Mutating a nanobody against a leucine rich repeat variant

The target is a leucine rich repeat variant from Bifidobacterium adolescentis.

Target sequence: MDWFTQVEALRRGGMPLADAVYSKERLVRAEAARHPDLTPRQERVLSRDPEPLVRALIAMRPGLDPDLADALSYDPDAHVLRAVAARLDLTDGQRARLARSEDAVVQSLIGRADAAAWLDGLPFAPEPAEGRKGLFR

Starting nanobody, numbered sequentially along the chain: QVQLAESGGGLVQPGGSLRLSCSASGGFSSFIIVGWYRQAPGKQRELVASIVLDRDGKTNYADSVKGRFTISRDNVEKRVYLEMNNLKPEDTAVYYCNAEGLMREYWGQGTQVTVSS

Predicted starting complex, target first:
Amino acid sequence: MDWFTQVEALRRGGMPLADAVYSKERLVRAEAARHPDLTPRQERVLSRDPEPLVRALIAMRPGLDPDLADALSYDPDAHVLRAVAARLDLTDGQRARLARSEDAVVQSLIGRADAAAWLDGLPFAPEPAEGRKGLFR
Amino acid sequence: QVQLAESGGGLVQPGGSLRLSCSASGGFSSFIIVGWYRQAPGKQRELVASIVLDRDGKTNYADSVKGRFTISRDNVEKRVYLEMNNLKPEDTAVYYCNAEGLMREYWGQGTQVTVSS
Repeated sequence: MDWFTQVEALRRGGMPLADAVYSKERLVRAEAARHPDLTPRQERVLSRDPEPLVRALIAMRPGLDPDLADALSYDPDAHVLRAVAARLDLTDGQRARLARSEDAVVQSLIGRADAAAWLDGLPFAPEPAEGRKGLFR
Repeated sequence: QVQLAESGGGLVQPGGSLRLSCSASGGFSSFIIVGWYRQAPGKQRELVASIVLDRDGKTNYADSVKGRFTISRDNVEKRVYLEMNNLKPEDTAVYYCNAEGLMREYWGQGTQVTVSS
């Protein structure tokens, strides 16, 4: 069963969430990260996912475990840090850490009431080897 | 405020071809997946084709259109296309562009495709 069929099945409730959390397909795990029924253990698993998209989606979850949000504030990936910076529940320590990020978008998101909506309009795709031109072919 | 717009629909004879086009205000750089769906009168909306907007560019097709339809992306024109060949009366439907961003999905208003002798 390909990744797209699995994503559709998960959305319809036809695939166990635990199977999606441990799928080999990064886009299936990303769909799991959006799922409202994730348990705290599953959130922790996906917060350490090798794919930055998955970790960013976890960082965007309302009511995320504060320890996970804090761990994600140290993430090496700028897109994950943008997702953390868009949170409305940042601690002073997290704000100070994010304010030192080399990514100007991270700094611009801190403290904005509309940060989540603004974040959704920003590019989130792996940079192609070809540089800026033809970024998404 | 993202807006998707479809074009290229119309009336065509069986065996004919059409190319649908989808544009997004501001382009597609903020989207992860773009797809084409269709809905015939009295039926549920169904996936036709999708393309992942990353380096891999993986595509997926409904079994009913494999070998006849091709989804593609043009970064210069900032469009996603659906090339539809060897059209059949059962392909008659309103075709919708769908784009998935990081947090939510967006839908176009649709374009009518009618395959009739």

All structures and binding effects here are model predictions, and experiments might show something different.

Trial 1 makes p.Ser29Trp, p.Ser30Thr and p.Leu102Trp. The CDR1 serines rest on target Pro123 and Gly121, while CDR3's Leu102 nestles among target Leu57, Met60, Leu119 and Phe124. Against the parent (the best design so far), the predicted outcome is a loss. No reliable pose emerges; two tryptophans may be too bulky.

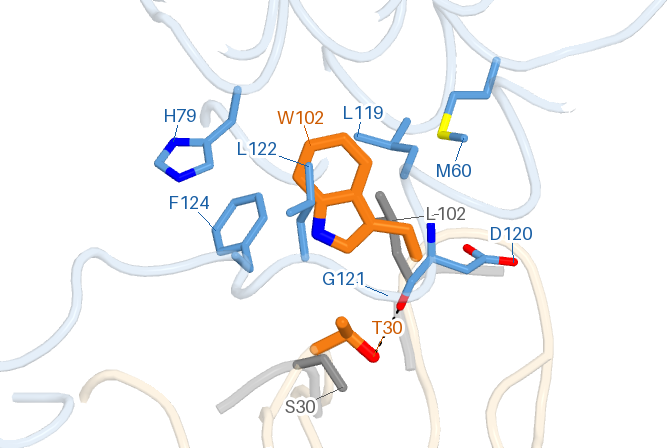
p.Leu102Trp and p.Ser30Thr near target Met60, Gly121 and Phe124, with old side chains gray, new ones orange and target residues blue. The close-ups each come from a single predicted structure, whose polar contacts are dashed; some don't hold up in repeat predictions, and the text doesn't count them.

Trial 2 pairs p.Ile32Leu in CDR1 with p.Asp56Tyr in CDR2. Ile32 leans on target Leu53, and Asp56 has no lasting contact. Following these mutations, the binder is predicted to bind more weakly. Its placement is too uncertain to show why.

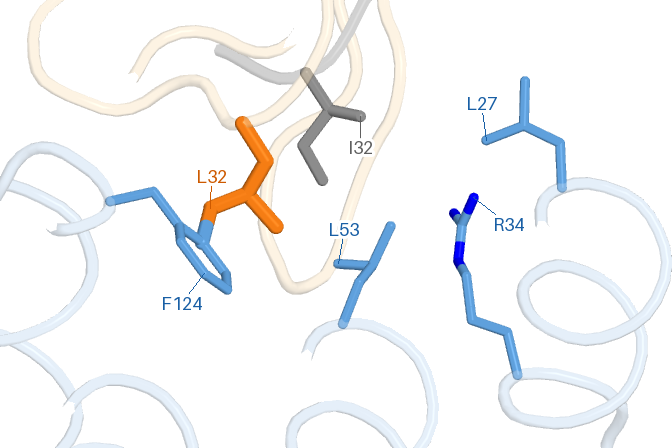
p.Ile32Leu with target Leu27, Arg34, Leu53 and Phe124.

Trial 3 makes p.Met103Lys and p.Glu105Asp in CDR3. Met103 lies against target Met60, Ala116 and Asp120, while Glu105 has no regular partner. Once both are in place, modelled binding is looser. Again there is no trustworthy pose to explain it.

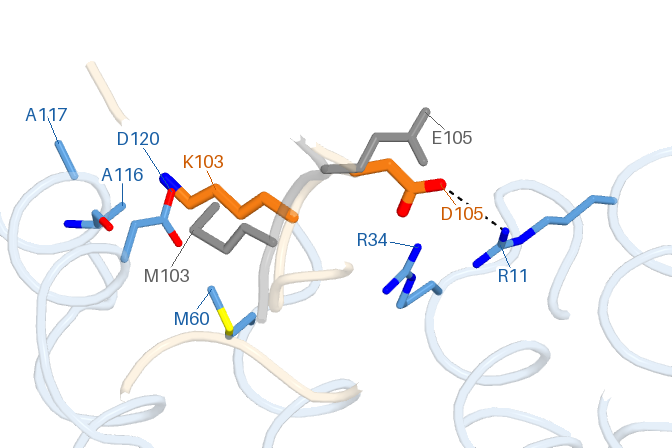
p.Met103Lys and p.Glu105Asp near target Arg11, Met60 and Asp120.

Trial 4 combines p.Ile33Val, p.Gly101Arg and p.Met103Lys. Ile33 in CDR1 touches target Trp3, Gly101's backbone hydrogen-bonds to target Arg34, and Met103 sits by Asp120 as before. The predicted outcome is a large gain, and this becomes the parent. Val33 keeps the Trp3 contact, Arg101 reaches Asp120, and Lys103 retains a backbone bond to it. Added positive charge probably suits this acidic spot, although binder Arg104 loses its salt bridge there and no single mutation can claim the credit.

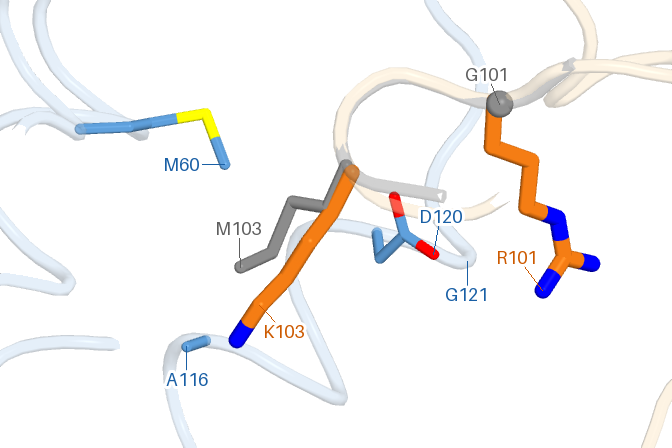
p.Met103Lys and p.Gly101Arg with target Met60, Ala116 and Asp120.

Trial 5 makes p.Ser30Ala and p.Lys58Glu. Ser30 rests on target Gly121, and CDR2's Lys58 grazes target Glu25. Following the pair, predicted binding is weaker. Ala30 stays on Gly121 and Glu58 brushes target Trp3, small changes that leave the loss unexplained.

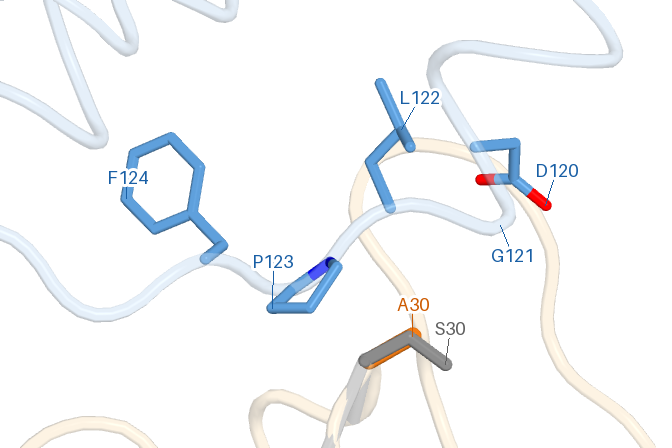
p.Ser30Ala beside target Gly121, Pro123 and Phe124.

Trial 6 repeats p.Ser30Ala and p.Lys58Glu and adds p.Glu100Leu. In CDR3, Glu100 forms salt bridges with target Arg11 and Arg34 but also sits near the like-charged Glu31. Once all three are in, the binder is expected to bind about as before, so the parent stays. Leu100 lies against Arg34. Compared with trial 5, the leucine recovers the lost ground, perhaps because relieving repulsion from Glu31 outweighs losing the bridges.

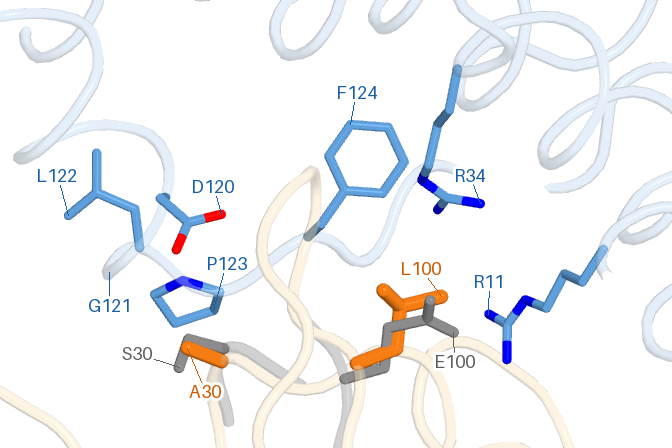
p.Ser30Ala and p.Glu100Leu with target Arg11, Arg34 and Gly121.

Trial 7 joins p.Lys58Glu to p.Glu105Asp. Lys58 only skims target Glu25, and Glu105 has no consistent contact. The predicted outcome against the parent is a large loss. Glu58 grazes target Trp3, Asp105 finds no partner, and binder Asp54 slips off target Phe124. That hardly explains the size, though both variants carrying Asp105 have fared poorly.

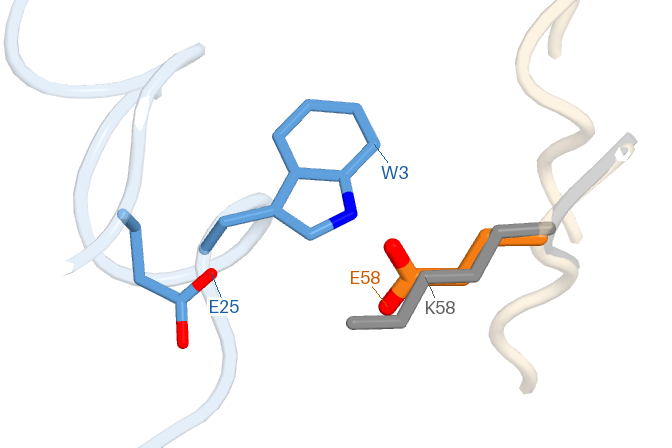
p.Lys58Glu near target Trp3 and Glu25.

Trial 8 makes p.Ser30Ala and p.Asp54Ser. Ser30 touches target Gly121, while CDR2's Asp54 forms a salt bridge with target Arg26 and contacts Phe124. Following these mutations, predicted binding is much weaker, with no dependable pose. Serine cannot supply the charge that pairs with Arg26, a plausible cause, though it is not tested alone.

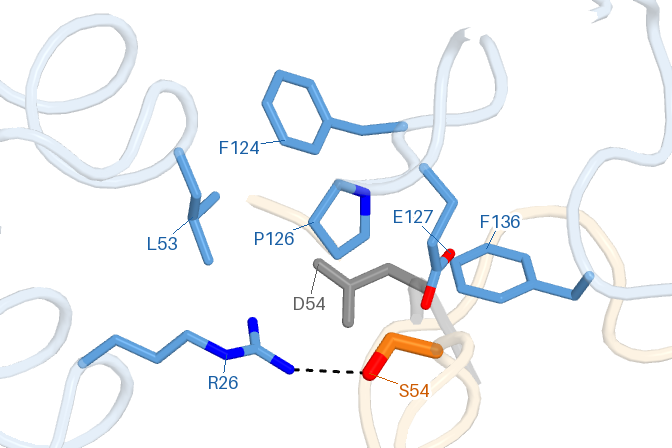
p.Asp54Ser with target Arg26, Phe124 and Pro126.

Trial 9 combines p.Val34Ala, p.Lys58Glu and p.Glu100Leu. Val34 in CDR1 makes no lasting contact, Lys58 skims target Glu25, and Glu100 bridges target Arg11 and Arg34. Once these are in place, modelled binding is tighter, and the variant becomes the parent. Leu100 meets Arg34, Glu58 brushes target Trp3, and binder Tyr106 gains a hydrogen bond to target Asp120. The difference from trial 6 is keeping Ser30 and adding Ala34. Ala34 has no steady contact either, so any effect of it is probably indirect.

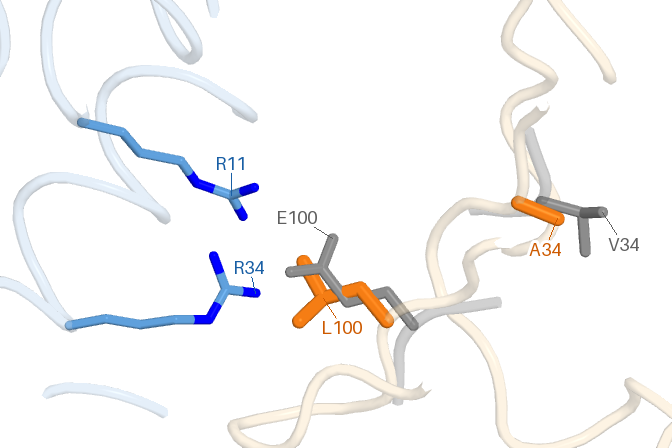
p.Glu100Leu and p.Val34Ala with target Arg11 and Arg34.

Trial 10 makes p.Ser50Gly, p.Arg55Tyr and p.Leu102Phe. In CDR2, Ser50 grazes target Trp3 and Phe4, and Arg55 forms a salt bridge with target Glu51 despite lying against Arg26 and Arg132. Leu102 contacts target Met60, Leu119 and Phe124. The predicted outcome is a large loss. Phe102 additionally reaches Leu53, Ala56 and Leu57, but Tyr55 loses the bridge, Gly50 only brushes Phe4, and binder Ile32 leaves Phe124. The extra hydrophobic contact apparently cannot offset these losses, or itself crowds the site.

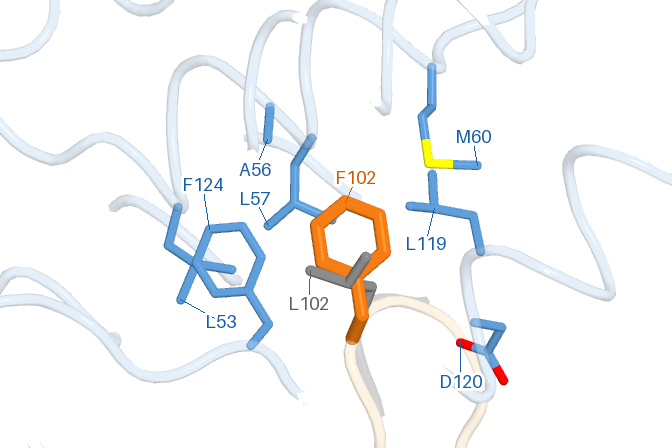
p.Leu102Phe among target Leu53, Leu57, Met60 and Phe124.

Trial 11 pairs p.Ile32Tyr with p.Glu58Gln. Ile32 touches target Leu53 and Phe124, and Glu58 grazes target Trp3. Following these mutations, the binder is predicted to bind more strongly, making this the parent. Tyr32 keeps both contacts, adds target Leu27 and Leu57, and hydrogen-bonds to Arg34. The binder's framework also gains hydrogen bonds, from Tyr37 to target Arg11 and from Gln44 and Arg45's backbone to target Arg12. Gln58 still only brushes Trp3, so tyrosine is the likelier contributor: its ring and hydroxyl suit a greasy patch with a polar rim.

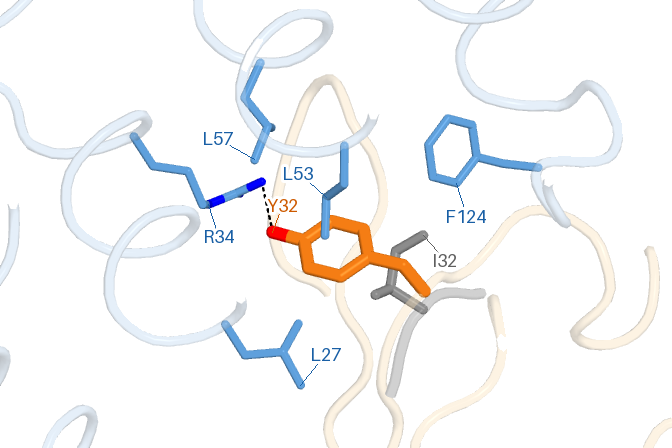
p.Ile32Tyr with target Leu27, Arg34, Leu53, Leu57 and Phe124.

Trial 12 makes p.Arg55Asp and two reversions, p.Arg101Gly and p.Lys103Met. Arg55 pairs with target Glu51, Arg101 now forms a salt bridge with target Asp120, and Lys103 lies against target Met60, Ala116 and Asp120. Once all three are changed, predicted binding is much looser. Met103 keeps the lysine's contacts, but Gly101 lets go of Asp120 and Asp55 merely grazes target Pro126. Losing two salt bridges is the likely cost.

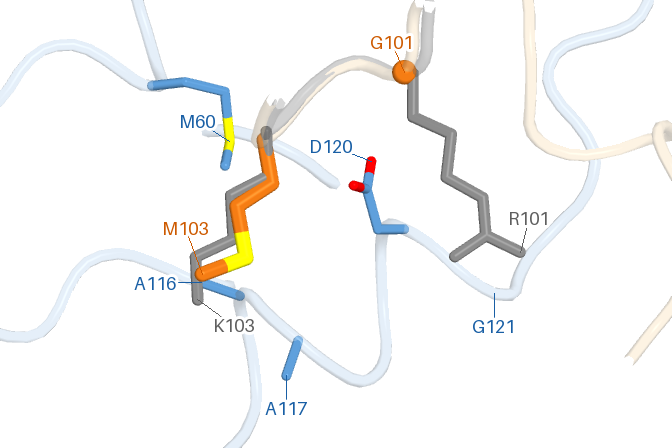
p.Lys103Met and p.Arg101Gly with target Met60, Ala116 and Asp120.

Trial 13 combines p.Asp54Ser, p.Arg101Lys and p.Leu102Arg. Asp54 and Arg101 pair with target Arg26 and Asp120 respectively, and Leu102 sits among target Ala56, Leu57, Met60 and Phe124. The predicted outcome is a large loss, and the binder cannot be placed reliably. Putting a charge in a hydrophobic pocket is probably costly, as is removing Asp54's charge.

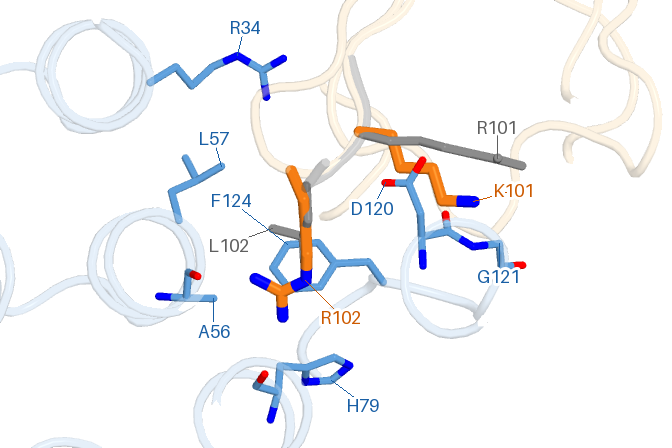
p.Leu102Arg and p.Arg101Lys, laid onto the parent's pose, near target Leu57, Asp120 and Phe124.

Trial 14 makes p.Val52Asp, p.Arg55Glu and p.Tyr106Arg. CDR2's Val52 rests on target Trp3 and Leu27, Arg55 bridges to target Glu51, and CDR3's Tyr106 hydrogen-bonds to target Asp120. Following these mutations, modelled binding is much weaker. The pose shifts, and Asp52 finds a salt bridge with target Arg26, but Glu55 only skims Pro126 and Arg106 has no regular partner. One new charge pair seemingly cannot replace the lost packing and polar bonds.

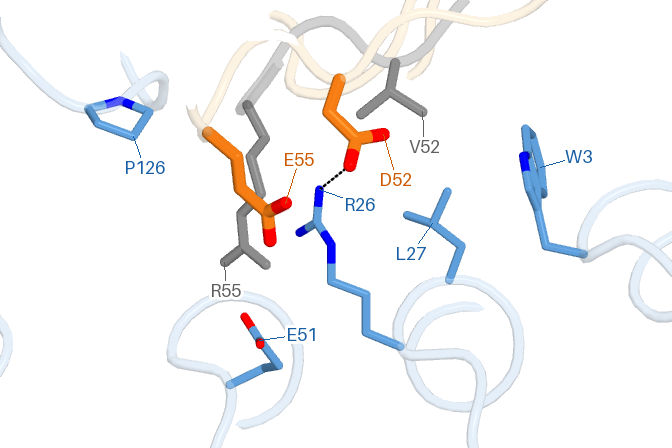
p.Arg55Glu and p.Val52Asp with target Trp3, Arg26, Leu27 and Glu51.

Trial 15 pairs p.Val52Tyr with p.Leu100Trp. Val52 contacts target Trp3 and Leu27, while Leu100 now only grazes target Arg11 and Glu31. Once both rings are in, predicted binding is looser. Tyr52 trades Trp3 for target Arg26, and Trp100 spreads over Trp3, Arg11 and Arg34. Binder Tyr32 loses target Leu57, and Tyr37 and Gln44 lose their hydrogen bonds, suggesting that the bulk nudges the nanobody out of position.

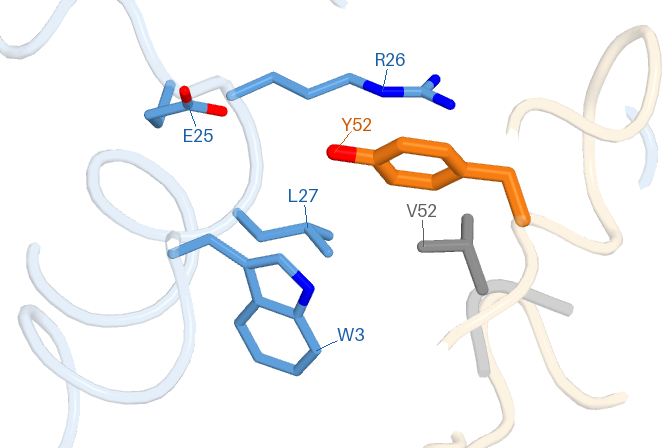
p.Val52Tyr near target Trp3, Arg26 and Leu27.

The best design overall is that of trial 11, with a confidently modelled interface and predicted binding far stronger than at the start. It carries p.Ile32Tyr, p.Ile33Val, p.Val34Ala, p.Lys58Gln, p.Glu100Leu, p.Gly101Arg and p.Met103Lys.

Final sequence: QVQLAESGGGLVQPGGSLRLSCSASGGFSSFYVAGWYRQAPGKQRELVASIVLDRDGQTNYADSVKGRFTISRDNVEKRVYLEMNNLKPEDTAVYYCNALRLKREYWGQGTQVTVSS

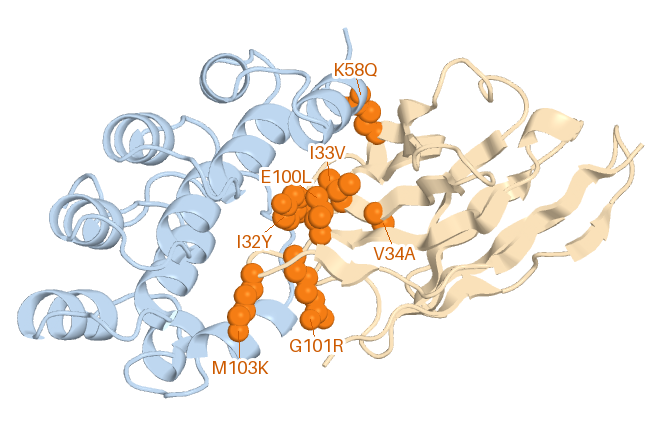
The final complex, with the target pale blue, the binder pale orange and side chains that differ from the start as orange spheres.

The predictions favor a binder that covers the target's hydrophobic patches with well-sized side chains: Tyr32 and Leu102 around target Leu57 and Phe124, and compact valines at 33 and 52 on target Trp3 and Leu27. Around these, they favor complementary polar groups. Binder Arg101, Lys103 and Tyr106 gather at target Asp120, while Asp54 pairs with target Arg26, Arg55 with Glu51 and Glu105 with Arg11. Framework residues add hydrogen bonds to target Arg11 and Arg12, and binder position 100 appears to prefer leucine to an acid.

The predictions disfavor variants that remove Asp54 or Arg55, shorten Glu105, or put a ring or charge at 52 or 102. These mutations always came with others, so the individual warnings remain inferences.